The target is the ribonuclease P protein component from Heliobacteriaceae: MLARHYRLRRNEDFQKVYKRGKSYGGQYVVLYRLQPRLPDIPSCRRFGFSVSSKVGKANVRNRVKRMLREICRRHGLRADDGSDIILIARSKIKGIPFRQVEQDVIKLFKRAKLGPGG

The starting binder is an antibody Fv, with its heavy chain (HC) and light chain (LC) each numbered sequentially: VH: QVQLVESGGGVVRPGRSLRLSCAASGFDSEDYEMNWVRQAPGKGLEWVAYILSLLNLKYYRDSVKGRFTISRDDSKNTLYLQMNSLRTEDTAVYYCARGKGGYFGDSEEVYGMDVWGLGTTVTVSS VL: DIVMTQSPLSLSVTPGEPASISCRSSQSLDYGNLPPDLDWYLQKPGHSPQLLIYLVSKRLSGVPDRFSGSGSGTEYTLKISRVEAEDVGVYYCMQYSQFPLTFGQGTKLEIK

In silico complex, binder last:
């Protein structure tokens, strides 16, 4: 379970990431990353999750959110660089096994320099 | 080649409807902020509508809310502007413009409307 | 709505001379420590608009370095260090700070 202090929650923080973050497109997931401009004070990464009604009804969306949170817990907590990160589920994610989505996100983390080498 | 091509303009009477299309090529418009911007004859630029399909976000200028609907067809990579209850003040050239978006790492990200179509003309007159 | 007011509305310049166009917003476009959401566009006669500068001062790739942007708060400026014949057209500032997105009225640049 991804701990609460690693979660991006406020709408204004989501809007900052969408507006000024770098974006990376995968097969099932889109990743946005906003790194703080003044990274001289260490802080933890924060993760937000966006799963629109295009993905399905509430039970499907909640399952997708839980899947993405677990992937971030496994692979996303490598450094306290203060990045705000949003994972957006594409509609194609519906019905895709966890391992395939996991591989998609791992590739995105590598491209966004959030990767396991750290 | 990154390109936007508008179509669907024409001459109509007030109260009628038109649907404008904007075909995108060279990029997936789902991942970009997409805008309609219009220009009345001899006048300046006026923003009309915005869509970011990835997040299902849409915004409209007040004068067109309730009359115009922006949408996108994933299978055709095409943006639409459905214009109902047209008025003479809607007479303009309508441009489709690509805003912020895209993917692929460390490429320089552009925060403005960097790709524009050639426009399609809508004339509303009695 | 944020009103964008350009000055001058028309400008006639001798080739090789500098030009300066101002844009004032009805409220601050400041965005914390990030550059303000302020763009400059050029529409050449008979053409679609084209982006020149975004985030106040960032030139789009391919835009000549004689174009520069500056400003903060409510006041922004586009400068052309040496005007060339190809620079003729209408220049627009645009704010992207909040919806609705709004353009200035335009500044028509002509060659004397």
């Amino acid at each position: 379970m991804l701990a609460r202090h690693y979660r991006l929650r406020r709408n204004e923080d989501f809007q900052k990431v969408y507006k000024r973050g770098k974006s990376y497109g995968g097969q099932y997931v889109v990743l946005y990353r906003l790194q703080p401009r003044l990274p001289d004070i260490p802080s933890c990464r924060r993760f937000g999750f966006s799963v629109s009604s295009k993905v399905g009804k509430a039970n499907v969306r909640n399952r997708v959110k839980r899947m993405l949170r677990e992937i971030c817990r496994r692979h996303g907590l490598r450094a306290d660089d203060g990045s705000d990160i949003i994972l957006i589920a594409r509609s194609k994610i519906k019905g895709i096994p966890f391992r395939q989505v996991e591989q998609d996100v791992i590739k995105l983390f590598k491209r966004a320099k959030l990767g396991p080498g750290g | 080649q990154v390109q936007l091509v508008e179509s669907g303009g024409g001459v109509v009477r007030p109260g009628r409807s038109l649907r404008l299309s904007c075909a995108a090529s060279g990029f997936d418009s789902e991942d970009y902020e997409m805008n309609w911007v219009r220009q009345a004859p001899g006048k300046g630029l006026e923003w009309v509508a915005y869509i970011l399909s990835l997040l299902n976000l849409k915004y409209y200028r007040d004068s067109v809310k309730g009359r115009f609907t922006i949408s996108r067809d994933d299978s055709k990579n095409t943006l639409y502007l459905q214009m109902n209850s047209l008025r003479t003040e809607d007479t303009a050239v309508y441009y489709c413009a690509r805003g912020k978006g895209g993917y692929f790492g460390d490429s320089e990200e552009v925060y403005g409307m960097d790709v524009w179509g050639l426009g399609t003309t809508v004339t509303v007159s009695s | 709505d944020i009103v964008m007011t350009q000055s001058p509305l028309s400008l006639s310049v001798t080739p090789g001379e500098p030009a300066s166009i101002s844009c004032r917003s009805s409220q601050s476009l400041d965005y914390g420590n990030l550059p303000p959401d302020l763009d400059w566009y050029l529409q050449k006669p008979g053409h679609s608009p084209q982006l020149l500068i975004y985030l106040v001062s960032k030139r789009l790739s391919g835009v000549p370095d004689r174009f520069s942007g500056s400003g903060s708060g409510t006041e922004y400026t586009l400068k052309i260090s040496r005007v060339e014949a190809e620079d003729v057209g209408v220049y627009y500032c645009m704010q992207y700070s909040q919806f609705p997105l709004t353009f200035g009225q335009g500044t028509k640049l002509e060659i004397k």

All structures and outcomes described here come from computed predictions rather than measurements.

## Variant 1: LC D37L

LC D37, in CDR-L1, forms salt bridges with K19 and R20 on a target helix. It seems from the prediction that the D37L variant binds the target more strongly than the starting design, and it becomes the parent sequence.

The leucine packs against the same two residues. LC Y31 gains contact with target K16, while LC S97 loses a backbone hydrogen bond to target K19. Lysine and arginine have long hydrocarbon stems, and covering these may be worth more here than pairing with their charged tips.

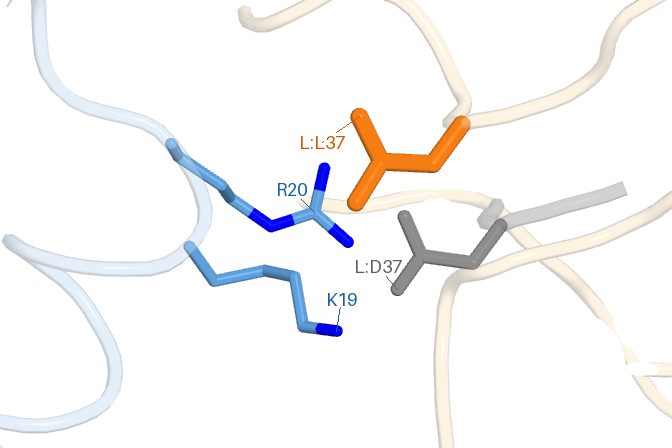
LC D37L beside target K19 and R20, with the old side chain in gray, the new one in orange and target residues in blue. Dashes in these pictures mark polar contacts in a single prediction; a bond that most other predictions lack is treated as absent in the text.

## Variant 2: HC Y59L

HC Y59, in CDR-H2, only grazes target Q15. Variant Y59L behaves in the model as a binder equivalent to the parent sequence, which is retained.

The leucine makes no lasting target contact, and LC Y31 picks up target R37. The tyrosine was probably contributing little.

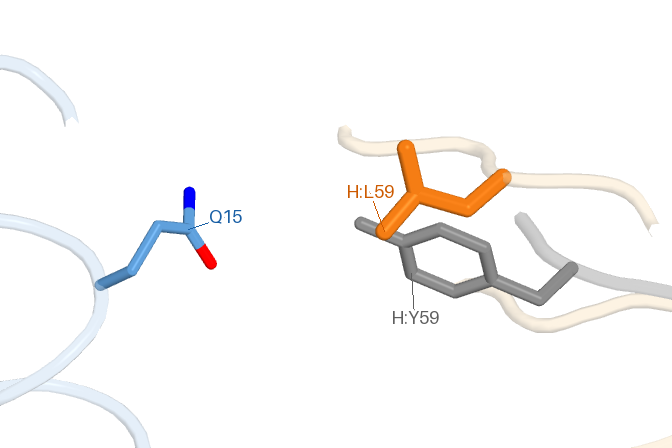
HC Y59L and target Q15.

## Variant 3: HC K100I

HC K100, in CDR-H3, hydrogen-bonds to the backbone of target Y18 and G21. After K100I, the binder is predicted to bind far more loosely than the parent sequence, so lysine stays.

The antibody can no longer be placed reliably on the target, leaving no new contacts to interpret. Backbone carbonyls near the end of a helix are good partners for an ammonium group, and isoleucine presumably suffers because its side chain cannot bond to them.

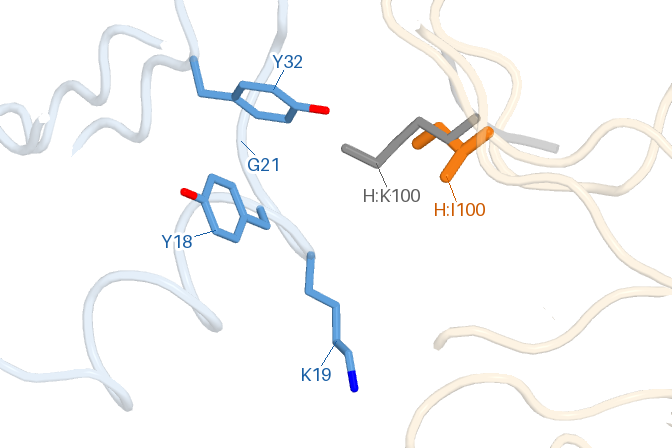
HC K100I with target Y18, K19, G21 and Y32.

## Variant 4: HC G102Q

HC G102, also in CDR-H3, lightly brushes target S23 and Y24. The computed G102Q variant seems to bind much less strongly than the parent sequence and is set aside.

No dependable binding orientation emerges. Glutamine may be too long or too polar for the space beside this target strand.

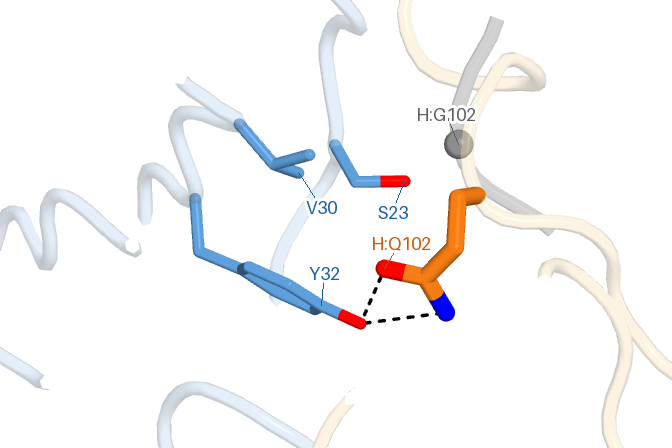
HC G102Q with target S23, V30 and Y32.

## Variant 5: HC Y111H

HC Y111, in CDR-H3, rests against target R20 and hydrogen-bonds to the backbone of target R20 and G21. Variant Y111H is predicted to bind on a par with the parent sequence and is not adopted.

Histidine holds none of these contacts steadily. The contacts therefore do not explain the result, a reminder that a visible interaction need not be an essential one.

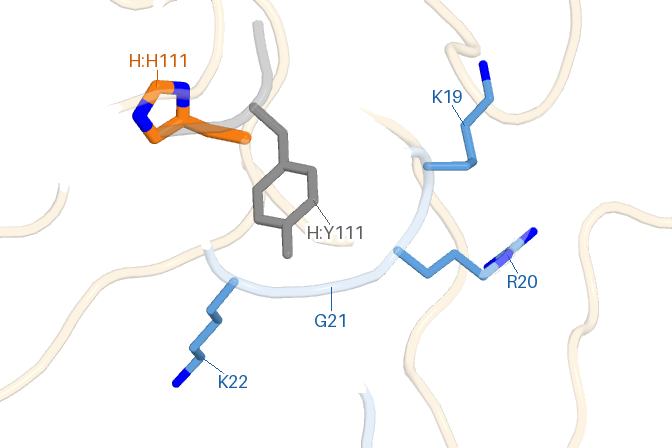
HC Y111H with target K19, R20, G21 and K22.

## Variant 6: HC L52G/LC Y31F

HC L52, in CDR-H2, makes marginal contact with target Y32, while LC Y31, in CDR-L1, lies against target K16 and R20. After HC L52G/LC Y31F, the binder is expected to bind far more loosely than the parent sequence, and neither mutation is kept.

The modelled complex is too uncertain to read. Glycine could loosen CDR-H2, and phenylalanine lacks a potentially useful hydroxyl, but their effects cannot be separated.

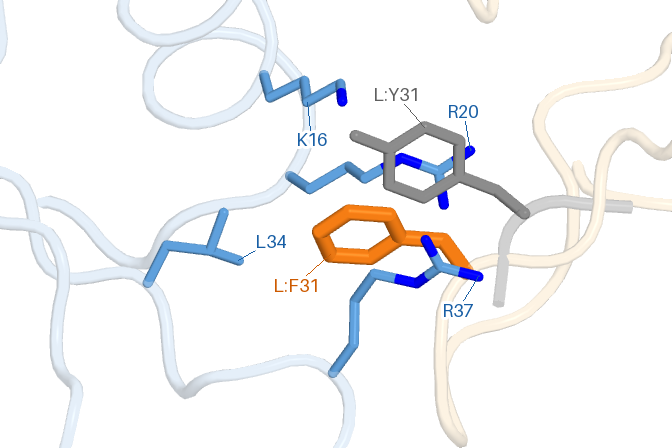
LC Y31F with target K16, R20, L34 and R37.

## Variant 7: LC Y96L

LC Y96, in CDR-L3, uses its backbone to hydrogen-bond to target K19. In the prediction, the Y96L variant seems to bind about as strongly as the parent sequence, which stays unchanged.

Leucine only skims target K19, but HC Y59 gains a hydrogen bond to target Q15 and LC Y31 reaches target R37. These gains may offset the lost bond.

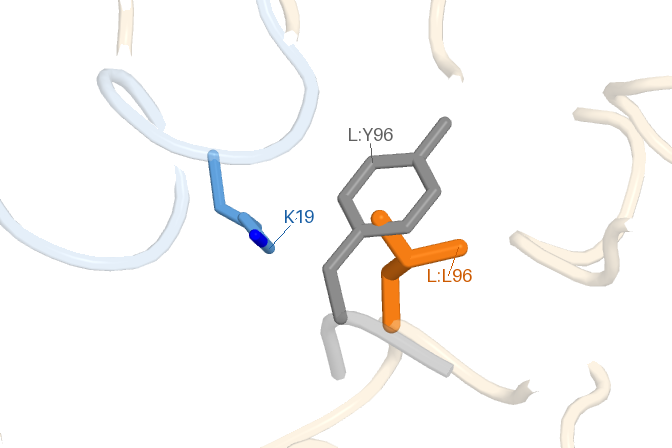
LC Y96L and target K19.

## Variant 8: HC K100S

This mutation puts a small polar residue in place of the lysine that bonds to the backbone of target Y18 and G21. Variant K100S behaves computationally as a severely compromised binder relative to the parent sequence and is dropped.

As with isoleucine, no trustworthy placement results. Polarity alone appears insufficient, suggesting that the site needs lysine's reach, its charge, or both.

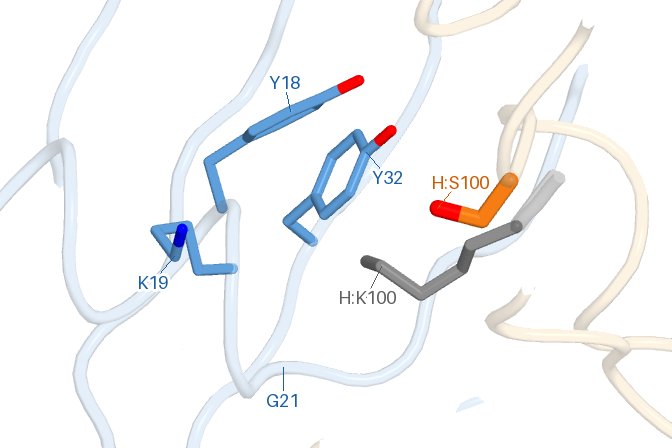
HC K100S with target Y18, K19, G21 and Y32.

## Variant 9: HC E109Q

HC E109, in CDR-H3, has only glancing contact with target G21, K22 and S23. After E109Q, the binder is predicted to bind tighter than the parent sequence, and the mutation is carried forward.

Glutamine hydrogen-bonds to both the backbone and the side chain of target S23. Its amide can donate as well as accept hydrogen bonds, which plausibly suits this strand better than a carboxylate does.

Elsewhere, HC D74 forms a salt bridge with target K54, HC K100 bonds to the target K19 backbone, and LC Y31 meets target R37. HC S53 and LC L34 release target K54 and R20, respectively.

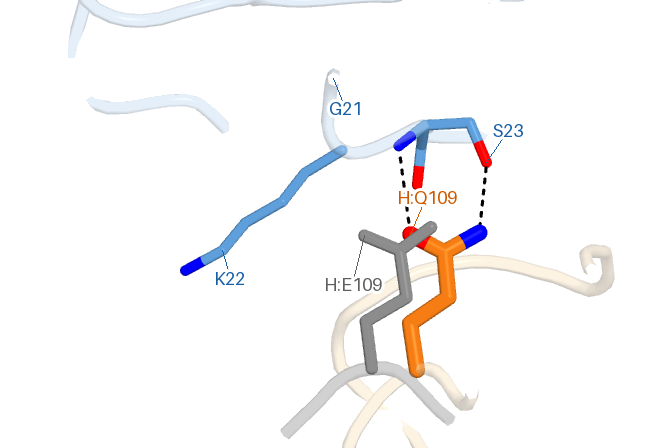
HC E109Q with target G21, K22 and S23.

## Variant 10: LC Y31Q

LC Y31 now packs against target K16, R20 and R37. It seems from the model that the Y31Q variant binds less strongly than the parent sequence, so tyrosine remains.

Glutamine keeps only the contact with target R20, and the bridge from HC D74 to target K54 disappears. A broad aromatic ring probably covers these basic side chains better than a narrow, flexible residue can.

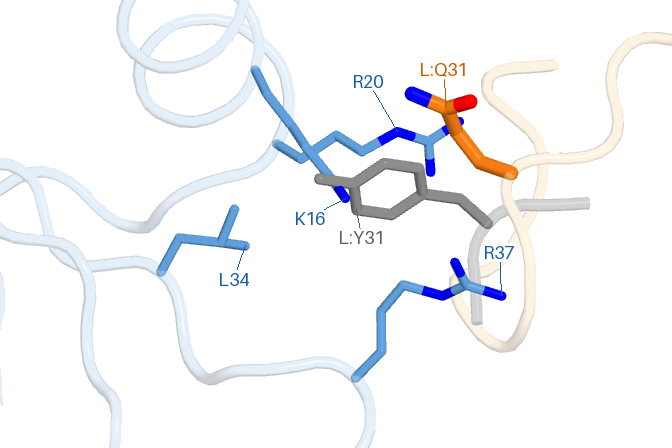
LC Y31Q with target K16, R20, L34 and R37.

## Variant 11: HC D31W

HC D31, in CDR-H1, forms a salt bridge with target R90. Variant D31W is predicted to be a weaker binder than the parent sequence and is not kept.

Tryptophan lies against target V30 and R90, but this packing apparently does not repay the loss of the charge pair. Trading a salt bridge for nonpolar contact, favorable at LC 37, thus seems to depend on the site.

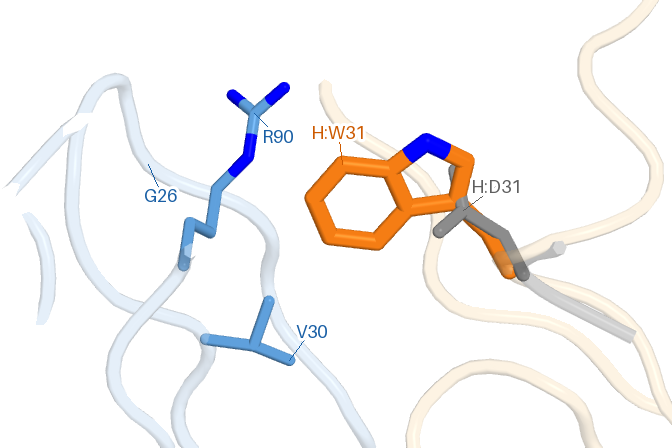
HC D31W with target G26, V30 and R90.

## Variant 12: HC G102V/Y103D

In CDR-H3, HC G102 just reaches target S23, while HC Y103 spreads over target S23, Y24, G25 and V30. After G102V/Y103D, the binder is expected to bind tighter than the parent sequence, and both mutations are carried forward.

Valine packs against target S23 and V30. Aspartate makes a backbone-to-backbone hydrogen bond with target G25 and engages target R111 through a salt bridge and a backbone hydrogen bond. HC F104 also settles against target R90. In exchange, HC Q109 loses its bond to the target S23 backbone, HC Y111 leaves target R20, and HC R72 approaches the like-charged target K54.

Compact valine may fit where glutamine did not, or removing the tyrosine may make room for it. Neither mutation can be credited alone.

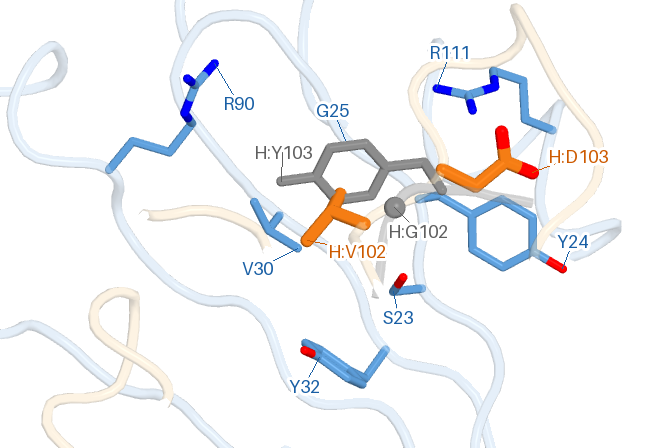
HC G102V/Y103D with target S23, Y24, G25, V30, Y32, R90 and R111.

## Variant 13: LC S97N

LC S97, in CDR-L3, sits at the fringe of target K19 and R20. The modelled S97N variant seems to bind about as strongly as the parent sequence, so serine stays.

Asparagine hydrogen-bonds to target R20, while HC Q109 and HC Y111 gain bonds to the target backbone at S23 and G21, respectively. These may do little more than replace bonds to water.

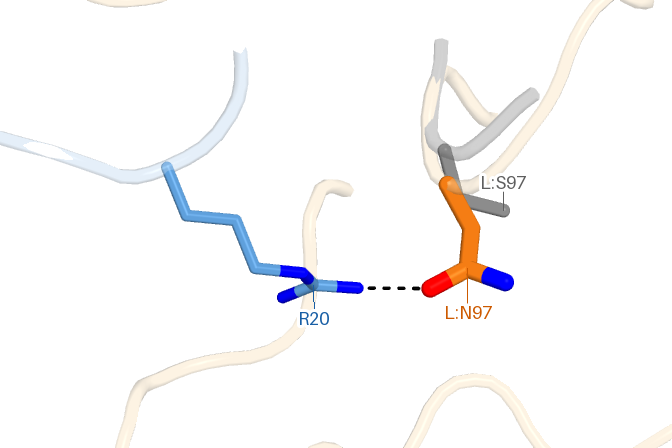
LC S97N and target R20.

## Variant 14: HC L55V

HC L55, in CDR-H2, nestles against target Y18 and I88. Variant L55V behaves in the prediction as an improved binder and replaces the parent sequence.

Valine keeps both partners. Hydrogen bonds to the target backbone also form from HC Q109 to S23 and from HC Y111 to R20 and G21. The shorter side chain may let the antibody seat more closely, although the local contacts do not show why.

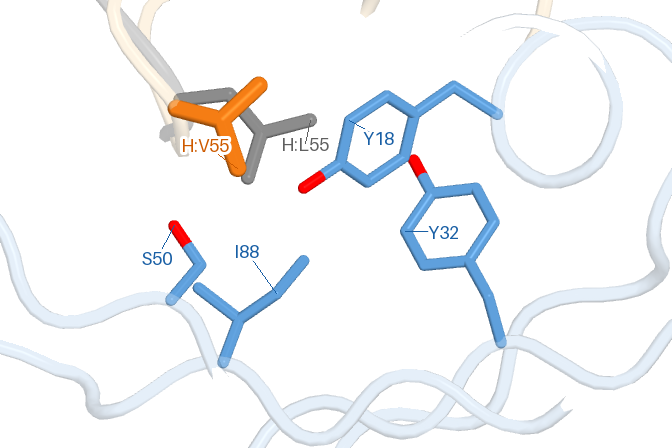
HC L55V with target Y18, Y32, S50 and I88.

## What the predictions favor

The best design combines LC D37L with HC L55V/G102V/Y103D/E109Q and is predicted to bind far better than the start, with a confidently modelled interface: VH: QVQLVESGGGVVRPGRSLRLSCAASGFDSEDYEMNWVRQAPGKGLEWVAYILSLVNLKYYRDSVKGRFTISRDDSKNTLYLQMNSLRTEDTAVYYCARGKGVDFGDSEQVYGMDVWGLGTTVTVSS VL: DIVMTQSPLSLSVTPGEPASISCRSSQSLDYGNLPPLLDWYLQKPGHSPQLLIYLVSKRLSGVPDRFSGSGSGTEYTLKISRVEAEDVGVYYCMQYSQFPLTFGQGTKLEIK

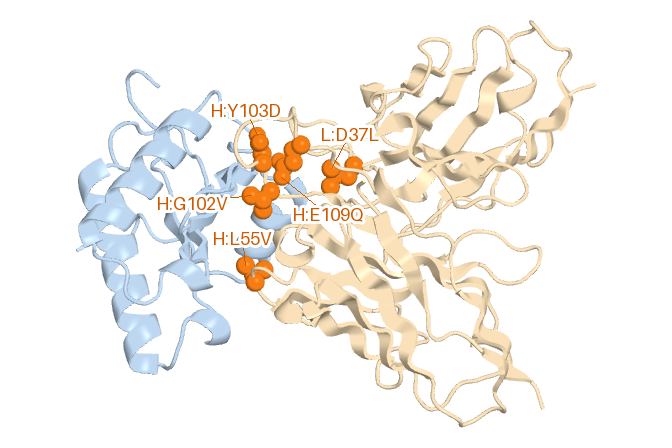
The whole final complex, with the target in pale blue, the binder in pale orange and side chains that differ from the start as orange spheres.

The predictions favor a CDR-H3 that bonds to the target backbone between Y18 and G25. That means lysine at HC 100, glutamine at HC 109, and valine paired with aspartate at HC 102 and 103. Alongside, they favor a compact hydrophobic residue at HC 55 against target Y18 and I88, leucine at LC 37 against target K19 and R20, and tyrosine at LC 31 against target R20 and R37. Although this target surface is basic, an acid is not always its preferred partner.

The predictions argue against isoleucine or serine at HC 100, glutamine alone at HC 102, glutamine at LC 31, tryptophan at HC 31, and the HC L52G/LC Y31F pair.